The target was a head decoration protein from Bacteroidales: MKNYGNSFNAESAGPVSVGRRSLWKSAREFYPGGAYLAVSETYPVGKTIPAGTPVSVDKPGGTPTFNSSTPDGLTYEDIYVGTDGATVTICTRGEIMVKRTDATITDAQKTALFGRITFINA

The starting design was a 65-residue minibinder: SPEDEKKIKEIMKEVFEKMKKKYPEYSEEDIEEIVKSMREQALEFSGKGLFTVEQIRERLMENVQ

Folding the sequences together gives this model.
């Protein structure tokens, strides 16, 4: 868990929790309705997926495809798969501090998201 | 290239104005921080040859309006 507890709060209008590092400098737009990750052999209960993971989805509330080469956005926060799966919030426009996540974002994915998501090397 | 850097800076001034219209709830200072980050990434991608100045303009303008 990258941000203890409530990382959503750090990006509301201004970027910064003084004395705490947040992943998102700004998260400005989100995929409407997000995505839904069902429990499966690949994503069992207790699985986590780090914030900043590239993701695509074909419709609101649809099944996410993680690490797509053509992502719609990045996961906004860490995802923890519970007994009923997980809802996935997807940031589609914003500025992310890439050194503050364990997610791997390839140069191809950064290129695909250029103009929508800014990748800050901090 | 220095010529490309000048063109990108001009693009960023236009992006700044469009951001103000699209996000009127953001302070001018917040928009300045966002546009600075966009400019830094655009300069990096241009310097690495990943995008031409024209492609940078297309991507940024499409996404702010």
């Amino acid at each position: 868990m990258k941000n203890y507890g409530n990382s959503f709060n750090a990006e509301s209008a201004g970027p910064v929790s003084v004395g705490r590092r947040s992943l998102w400098k700004s998260a400005r737009e989100f995929y409407p309705g997000g995505a839904y990750l069902a429990v499966s052999e690949t994503y069992p209960v207790g699985k986590t997926i780090p914030a900043g993971t590239p993701v695509s989805v074909d419709k609101p509330g649809g099944t996410p495809t993680f690490n797509s080469s053509t992502p719609d956005g990045l996961t906004y926060e860490d995802i923890y798969v519970g007994t009923d799966g997980a809802t996935v919030t997807i940031c589609t426009r914003g500025e992310i501090m890439v050194k503050r996540t364990d997610a791997t974002i390839t140069d191809a994915q950064k290129t695909a998201l250029f103009g929508r998501i800014t990748f800050i090397n901090a | 290239s220095p010529e490309d850097e000048k063109k990108i800076k001009e693009i960023m001034k236009e992006v700044f104005e469009k951001m103000k219209k699209k996000y009127p709830e953001y302070s001018e200072e917040d928009i300045e921080e966002i546009v600075k980050s966009m400019r830094e990434q655009a300069l990096e991608f241009s310097g690495k040859g990943l995008f031409t100045v024209e492609q940078i303009r297309e991507r940024l303008m499409e996404n702010v309006q």

The site on the target combined strand residues, including Lys25, Arg28, Arg93, Glu95, Thr118 and Ile120, with helical Lys110 and Thr111 and a loop of Phe114, Gly115 and Arg116. The binder faced it mainly with helices 2 and 3 and the loops preceding them. All structures and outcomes here came from computational prediction, and real binding may differ.

The first variant, Ala42Asp, scored far below the starting design. The binder's alanine, in helix 2, had just grazed the target's Phe114, and with aspartate no reliable pose emerged. A carboxylate probably paid heavily for shedding water beside an aromatic ring.

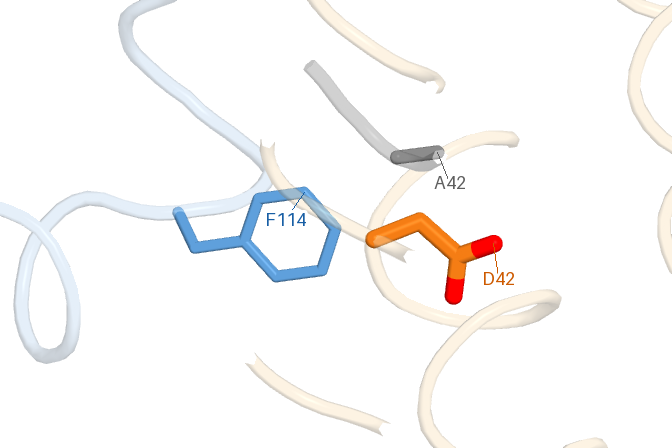
Ala42Asp beside the target's Phe114, with the old side chain gray, the new one orange and target residues blue. In every panel, a dashed line is a polar contact in that particular model; the text follows the consensus of the predictions, so the two can differ.

Ile56Pro, in helix 3, was disfavored by the calculation. Both residues lay against the target's Phe114, while elsewhere some contacts formed and the binder's Ser37 lost its hydrogen bond to target Lys25. Proline lacks a backbone amide hydrogen and may have strained the helix.

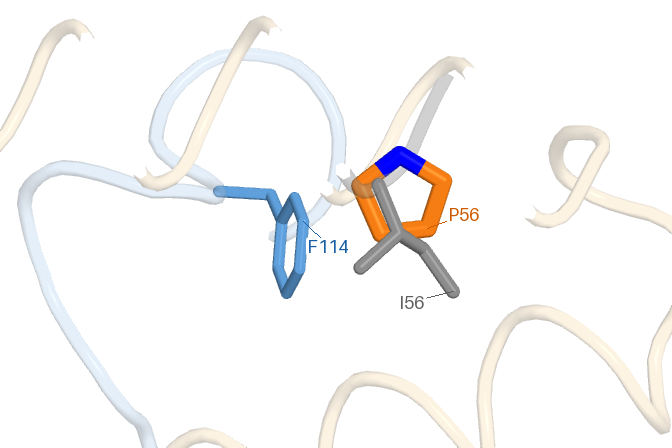
Ile56Pro and the target's Phe114.

With Tyr23Ala, the modelled interaction got weaker. This loop tyrosine had hydrogen-bonded to the target's Arg28 and Glu29, whereas alanine made no lasting contact. The binder shifted, losing the salt bridge from its Lys22 to target Glu29. New salt bridges from binder Asp30 and Glu33 to target Lys25 apparently did not compensate.

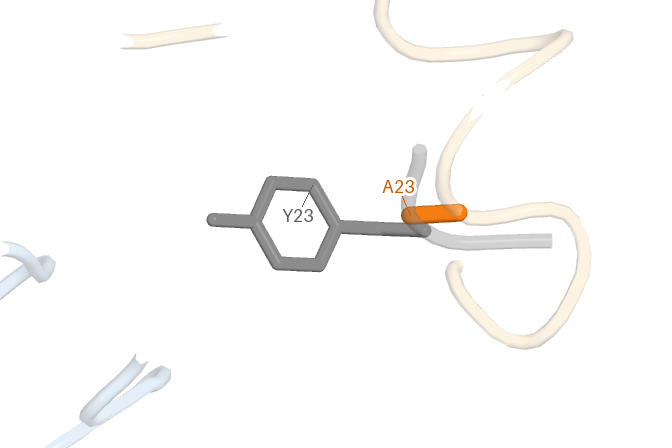
Tyr23Ala, with the old binder laid onto the new pose and no target residue near enough to draw.

Phe51Trp was expected to hurt. The phenylalanine, in the loop before helix 3, had rested on the target's Thr111 and Phe114, and the tryptophan variant could not be placed with confidence. The larger indole may not have fitted the space.

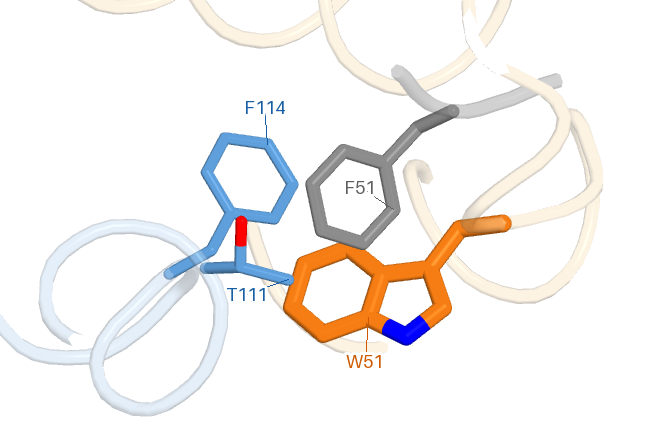
Phe51Trp with the target's Thr111 and Phe114.

Ile34Leu and Asn63Leu together were strongly disfavored. Ile34, in helix 2, had packed against the target's Arg28 and Glu95, while Asn63, in helix 3, had hydrogen-bonded to target Arg93 and touched Arg116. No dependable pose remained. Altered branching at 34 or the loss of a polar side chain at 63 could each have been responsible.

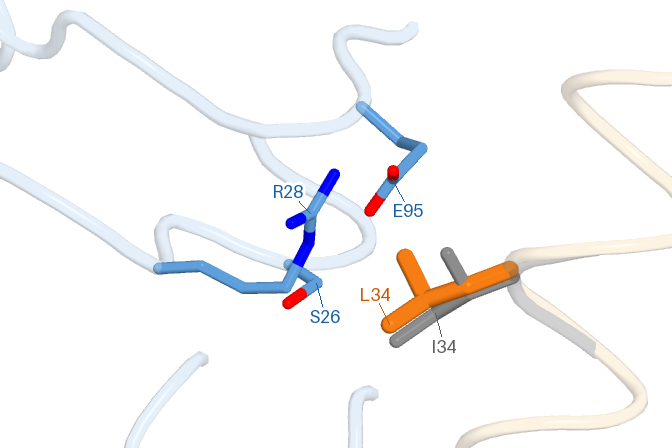
Ile34Leu, laid onto the earlier pose, with the target's Ser26, Arg28 and Glu95.

Phe45Leu was predicted to bind more tightly. In helix 2, phenylalanine had met only the target's Phe114, but leucine reached Thr111 as well. The pose shifted: binder Tyr26 hydrogen-bonded to target Ser26 and binder Asp30 paired with target Lys25, while the binder's Met19 and Lys22 lost their contacts. The smaller hydrophobic side chain perhaps let the helix settle better. This variant became the current lead.

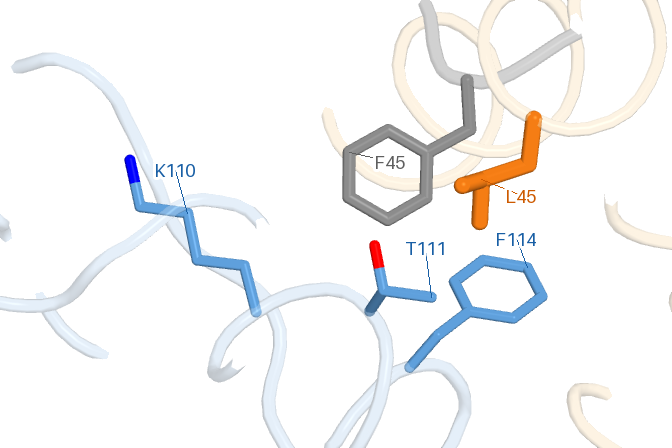
Phe45Leu with the target's Lys110, Thr111 and Phe114.

Leu50Phe left the modelled interaction essentially unchanged. The loop leucine had no persistent partner, and phenylalanine only brushed the target's Thr111, suggesting a position at the rim of the interface. The change was not kept.

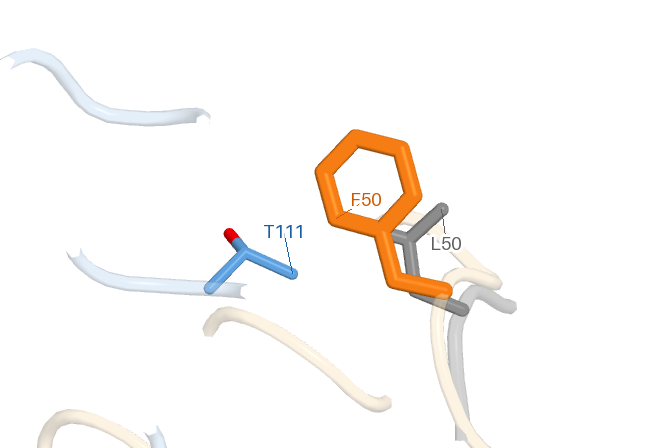
Leu50Phe and the target's Thr111.

Ala42Phe with Glu62Tyr scored far below the current lead. Ala42 now sat against the target's Phe114, yet the bigger phenylalanine hardly touched it, and the binder's Phe51 lost hold of it too. In helix 3, Tyr62 kept the backbone hydrogen bond to target Arg93 and added packing on Arg116. Crowding at 42 seemed plausible, although this pair alone could not establish it.

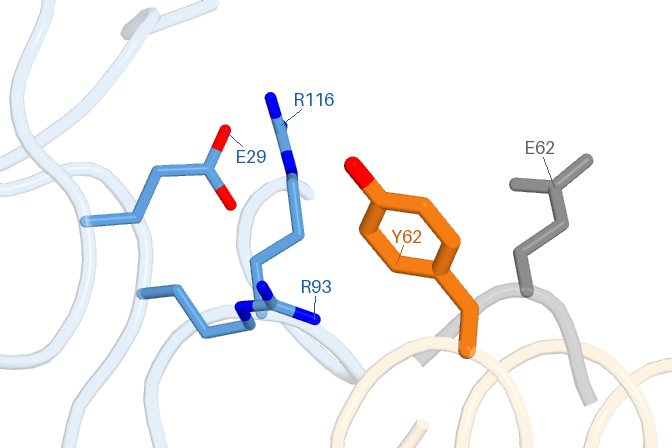
Glu62Tyr with the target's Glu29, Arg93 and Arg116.

Asn63Asp scored about level with the current lead. The asparagine had hydrogen-bonded to the target's Arg28 and the backbone of Gly115; aspartate instead formed salt bridges with Arg28 and Arg93. One set of polar interactions seemed to have been traded for another of similar worth, and asparagine stayed.

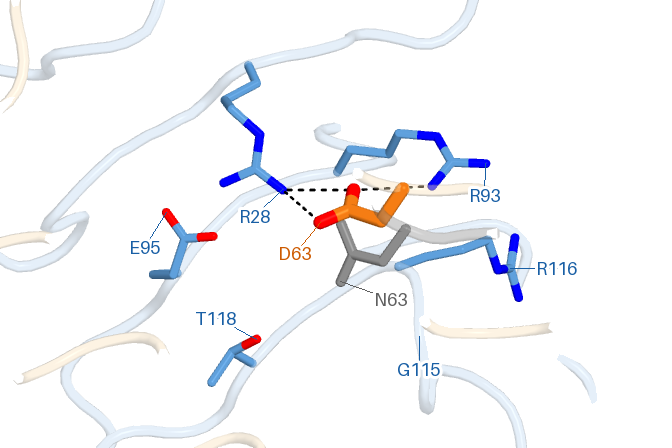
Asn63Asp among target residues including Arg28, Arg93 and Gly115.

Ser37Gly was predicted to bind more weakly. Serine, in helix 2, had leaned on the target's Ile120, whereas glycine only skimmed Thr118. Removing the side chain probably cost both packing and helix stability, since glycine leaves the backbone unusually flexible.

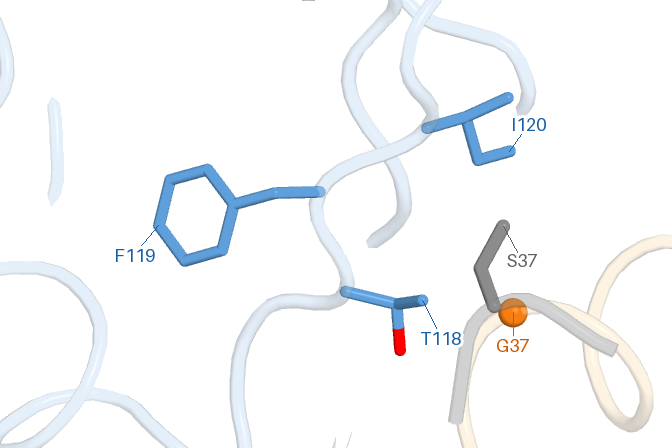
Ser37Gly with the target's Thr118, Phe119 and Ile120.

For Ile34Arg with Ala42Lys, the modelled interaction got much weaker. In the current lead, Ile34 lay against the target's Lys25 and Glu95, and Ala42 against Phe114. With long, positively charged side chains at both packing positions, the model found no convincing pose. Either change might have been enough.

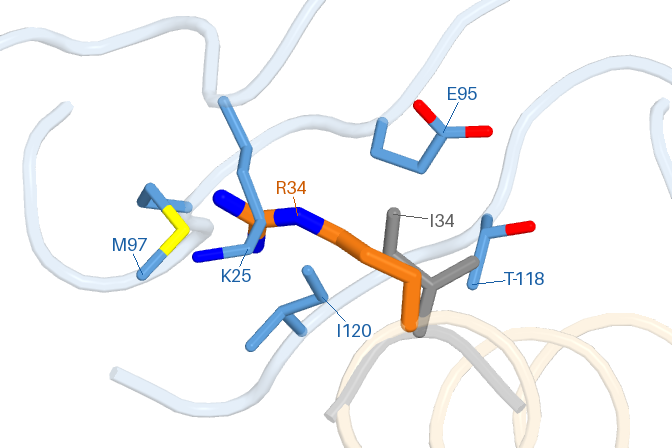
Ile34Arg, laid onto the earlier pose, near target residues including Lys25, Glu95 and Thr118.

Gln41Val with Arg59Ile was expected to hurt badly. Gln41, in helix 2, had hydrogen-bonded to the target backbone at Lys110, and Arg59, in helix 3, to the backbone at Phe114; both also packed on Phe114. The variant had no trustworthy pose. The shorter, nonpolar replacements could not supply those side-chain bonds, but their separate effects were unknown.

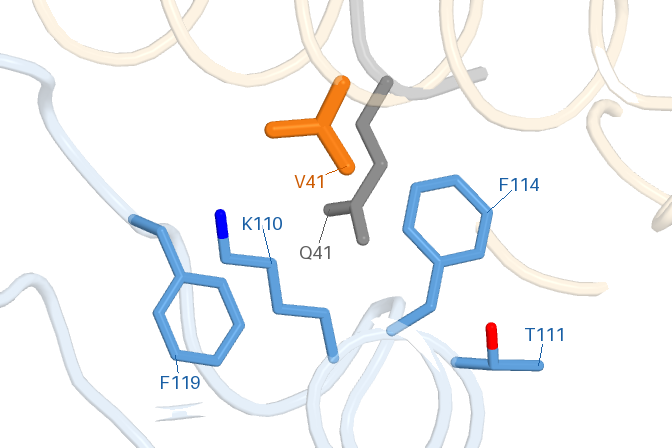
Gln41Val with the target's Lys110, Thr111, Phe114 and Phe119.

Met38Leu with Arg59Glu was neither favored nor disfavored, and was not carried forward. In helix 2, leucine covered the target's Thr118 as methionine had. Glu59 lost the backbone hydrogen bond but still packed on target Phe114, and new bonds linked binder Tyr26 to target Glu95 and binder Asn63 to target Arg93. The arginine's bond and positive charge thus appeared dispensable, at least in this combination.

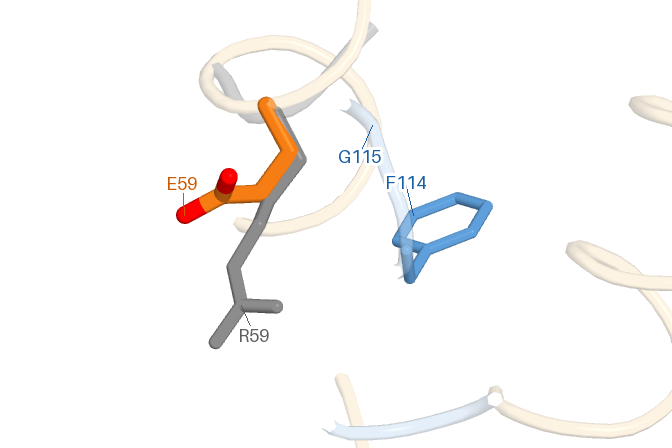
Arg59Glu with the target's Phe114 and Gly115, the old binder laid onto the new pose.

Ile34His was strongly disfavored by the calculation. Isoleucine's packing on the target's Lys25 and Glu95 gave way to an uncertain pose. Charged residues have hydrocarbon stems, which a branched aliphatic group probably matched better than a flat, polar ring. This single change suggested that position 34 could also have contributed to the losses with leucine and arginine there.

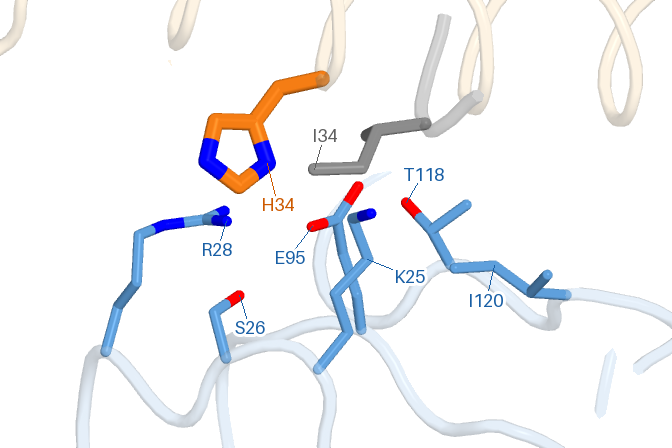
Ile34His among target residues including Lys25, Arg28 and Glu95.

Glu33Gln with Met38Tyr, both in helix 2, was predicted to bind far more weakly. Gln33 still touched the target's Ile120, but its salt bridge to Lys25 was replaced by a hydrogen bond. Tyr38 kept the packing on target Thr118 and added a hydrogen bond to it. However, binder Ile34 lost target Lys25 and binder Ala42 lost target Phe114, as though the bulky ring had displaced the helix.

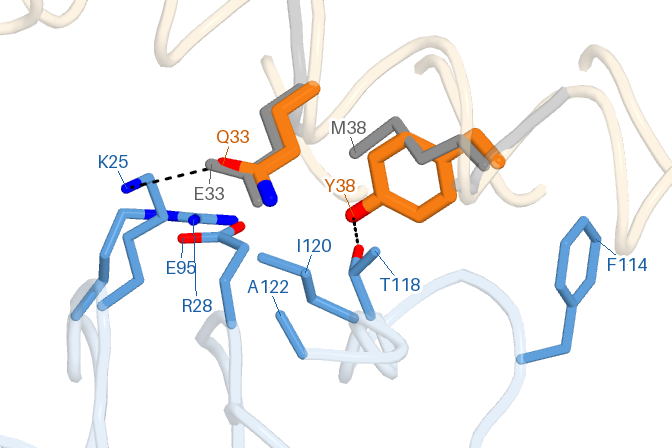
Glu33Gln and Met38Tyr with target residues including Lys25, Thr118 and Ile120.

Glu33Val made no appreciable difference to predicted binding. Valine kept the contact with the target's Ile120 and gave up Lys25 entirely. The salt bridge therefore seemed expendable, pointing to Met38Tyr as the likelier cause of the preceding loss. Glutamate was retained.

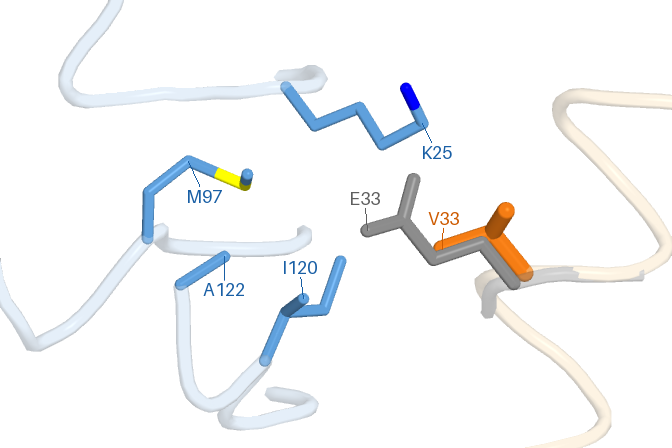
Glu33Val with the target's Lys25, Met97, Ile120 and Ala122.

Glu62Tyr, this time alone, was favored by the calculation. Glutamate had bonded through its backbone to the target's Arg93. Tyrosine barely reached that residue, while the backbone of binder Asn63 gained a bond to it, so the contacts did not clearly explain the gain. The result did implicate Ala42Phe in the earlier pair. The current lead now carried Leu45 and Tyr62.

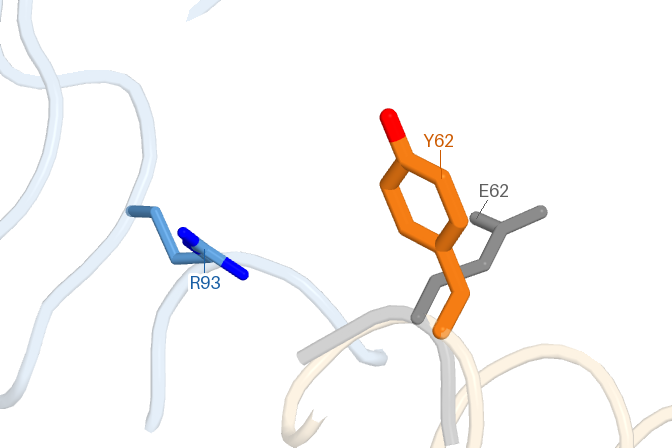
Glu62Tyr and the target's Arg93.

With Asn63Phe, the modelled interaction became far weaker. The ring spread over the target's Arg93, Glu95, Gly115 and Arg116, and the backbone bond to Arg93 survived, but the hydrogen bonds to Arg28 and Gly115 disappeared. Together with the results for aspartate and, less directly, leucine, this suggested that the position needed polar partners more than extra packing.

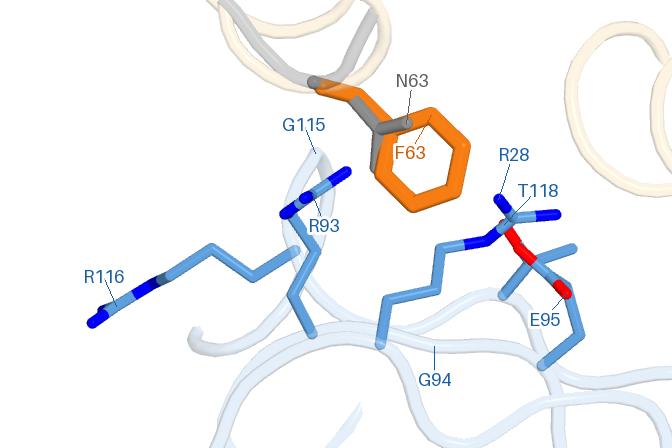
Asn63Phe among target residues including Arg28, Arg93, Glu95, Gly115 and Arg116.

Ser37Ala with Leu50Phe scored above the current lead, and both changes were kept. Alanine packed on the target's Ile120 as serine had, and phenylalanine, like leucine, only grazed target Thr111, so the contacts offered little explanation. Alanine favors helices and suits a nonpolar neighbor, which would fit the loss seen with glycine. Leu50Phe had been neutral in an earlier background, making Ser37Ala the likelier contributor, though it was never tested alone.

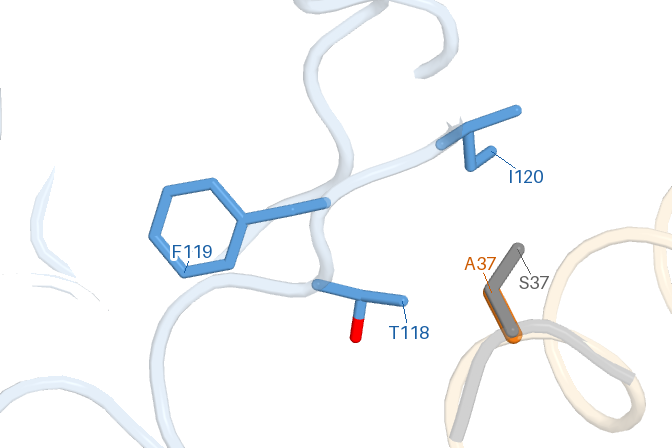
Ser37Ala with the target's Thr118, Phe119 and Ile120.

That variant was the best overall, carrying Ser37Ala, Phe45Leu, Leu50Phe and Glu62Tyr. It scored far above the starting design and had a confidently predicted interface, in which its Tyr62 lay against the target's Arg93 and Arg116.

Its sequence was: SPEDEKKIKEIMKEVFEKMKKKYPEYSEEDIEEIVKAMREQALELSGKGFFTVEQIRERLMYNVQ

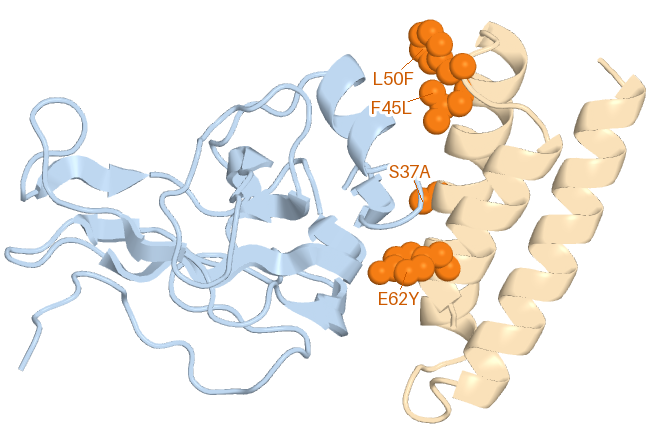
The final complex, with the target pale blue, the binder pale orange and side chains that differ from the start as orange spheres.

Overall, the predictions favored a close, mostly hydrophobic fit around the target's Phe114, supplied by binder Gln41, Ala42, Leu45, Phe51, Ile56, Arg59 and Leu60. Position 42 did best small and uncharged, 45 preferred leucine to phenylalanine, and 51 preferred phenylalanine to tryptophan. Along the target's strands, the calculation favored isoleucine at binder position 34, apparently alanine at 37, and a nonaromatic chain such as methionine or leucine at 38.

Near the target's Arg28 and Arg93, the predictions favored tyrosines at binder positions 23 and 62 and a small polar residue, asparagine or aspartate, at 63. Positions 33 and 50 were tolerant, and extra salt bridges or contacts did not guarantee a gain. The changes expected to hurt were charge at 42, histidine at 34, added bulk at snug positions, proline at 56 or glycine at 37 within the helices, and nonpolar replacements at 23, at 63, or at 41 and 59 together.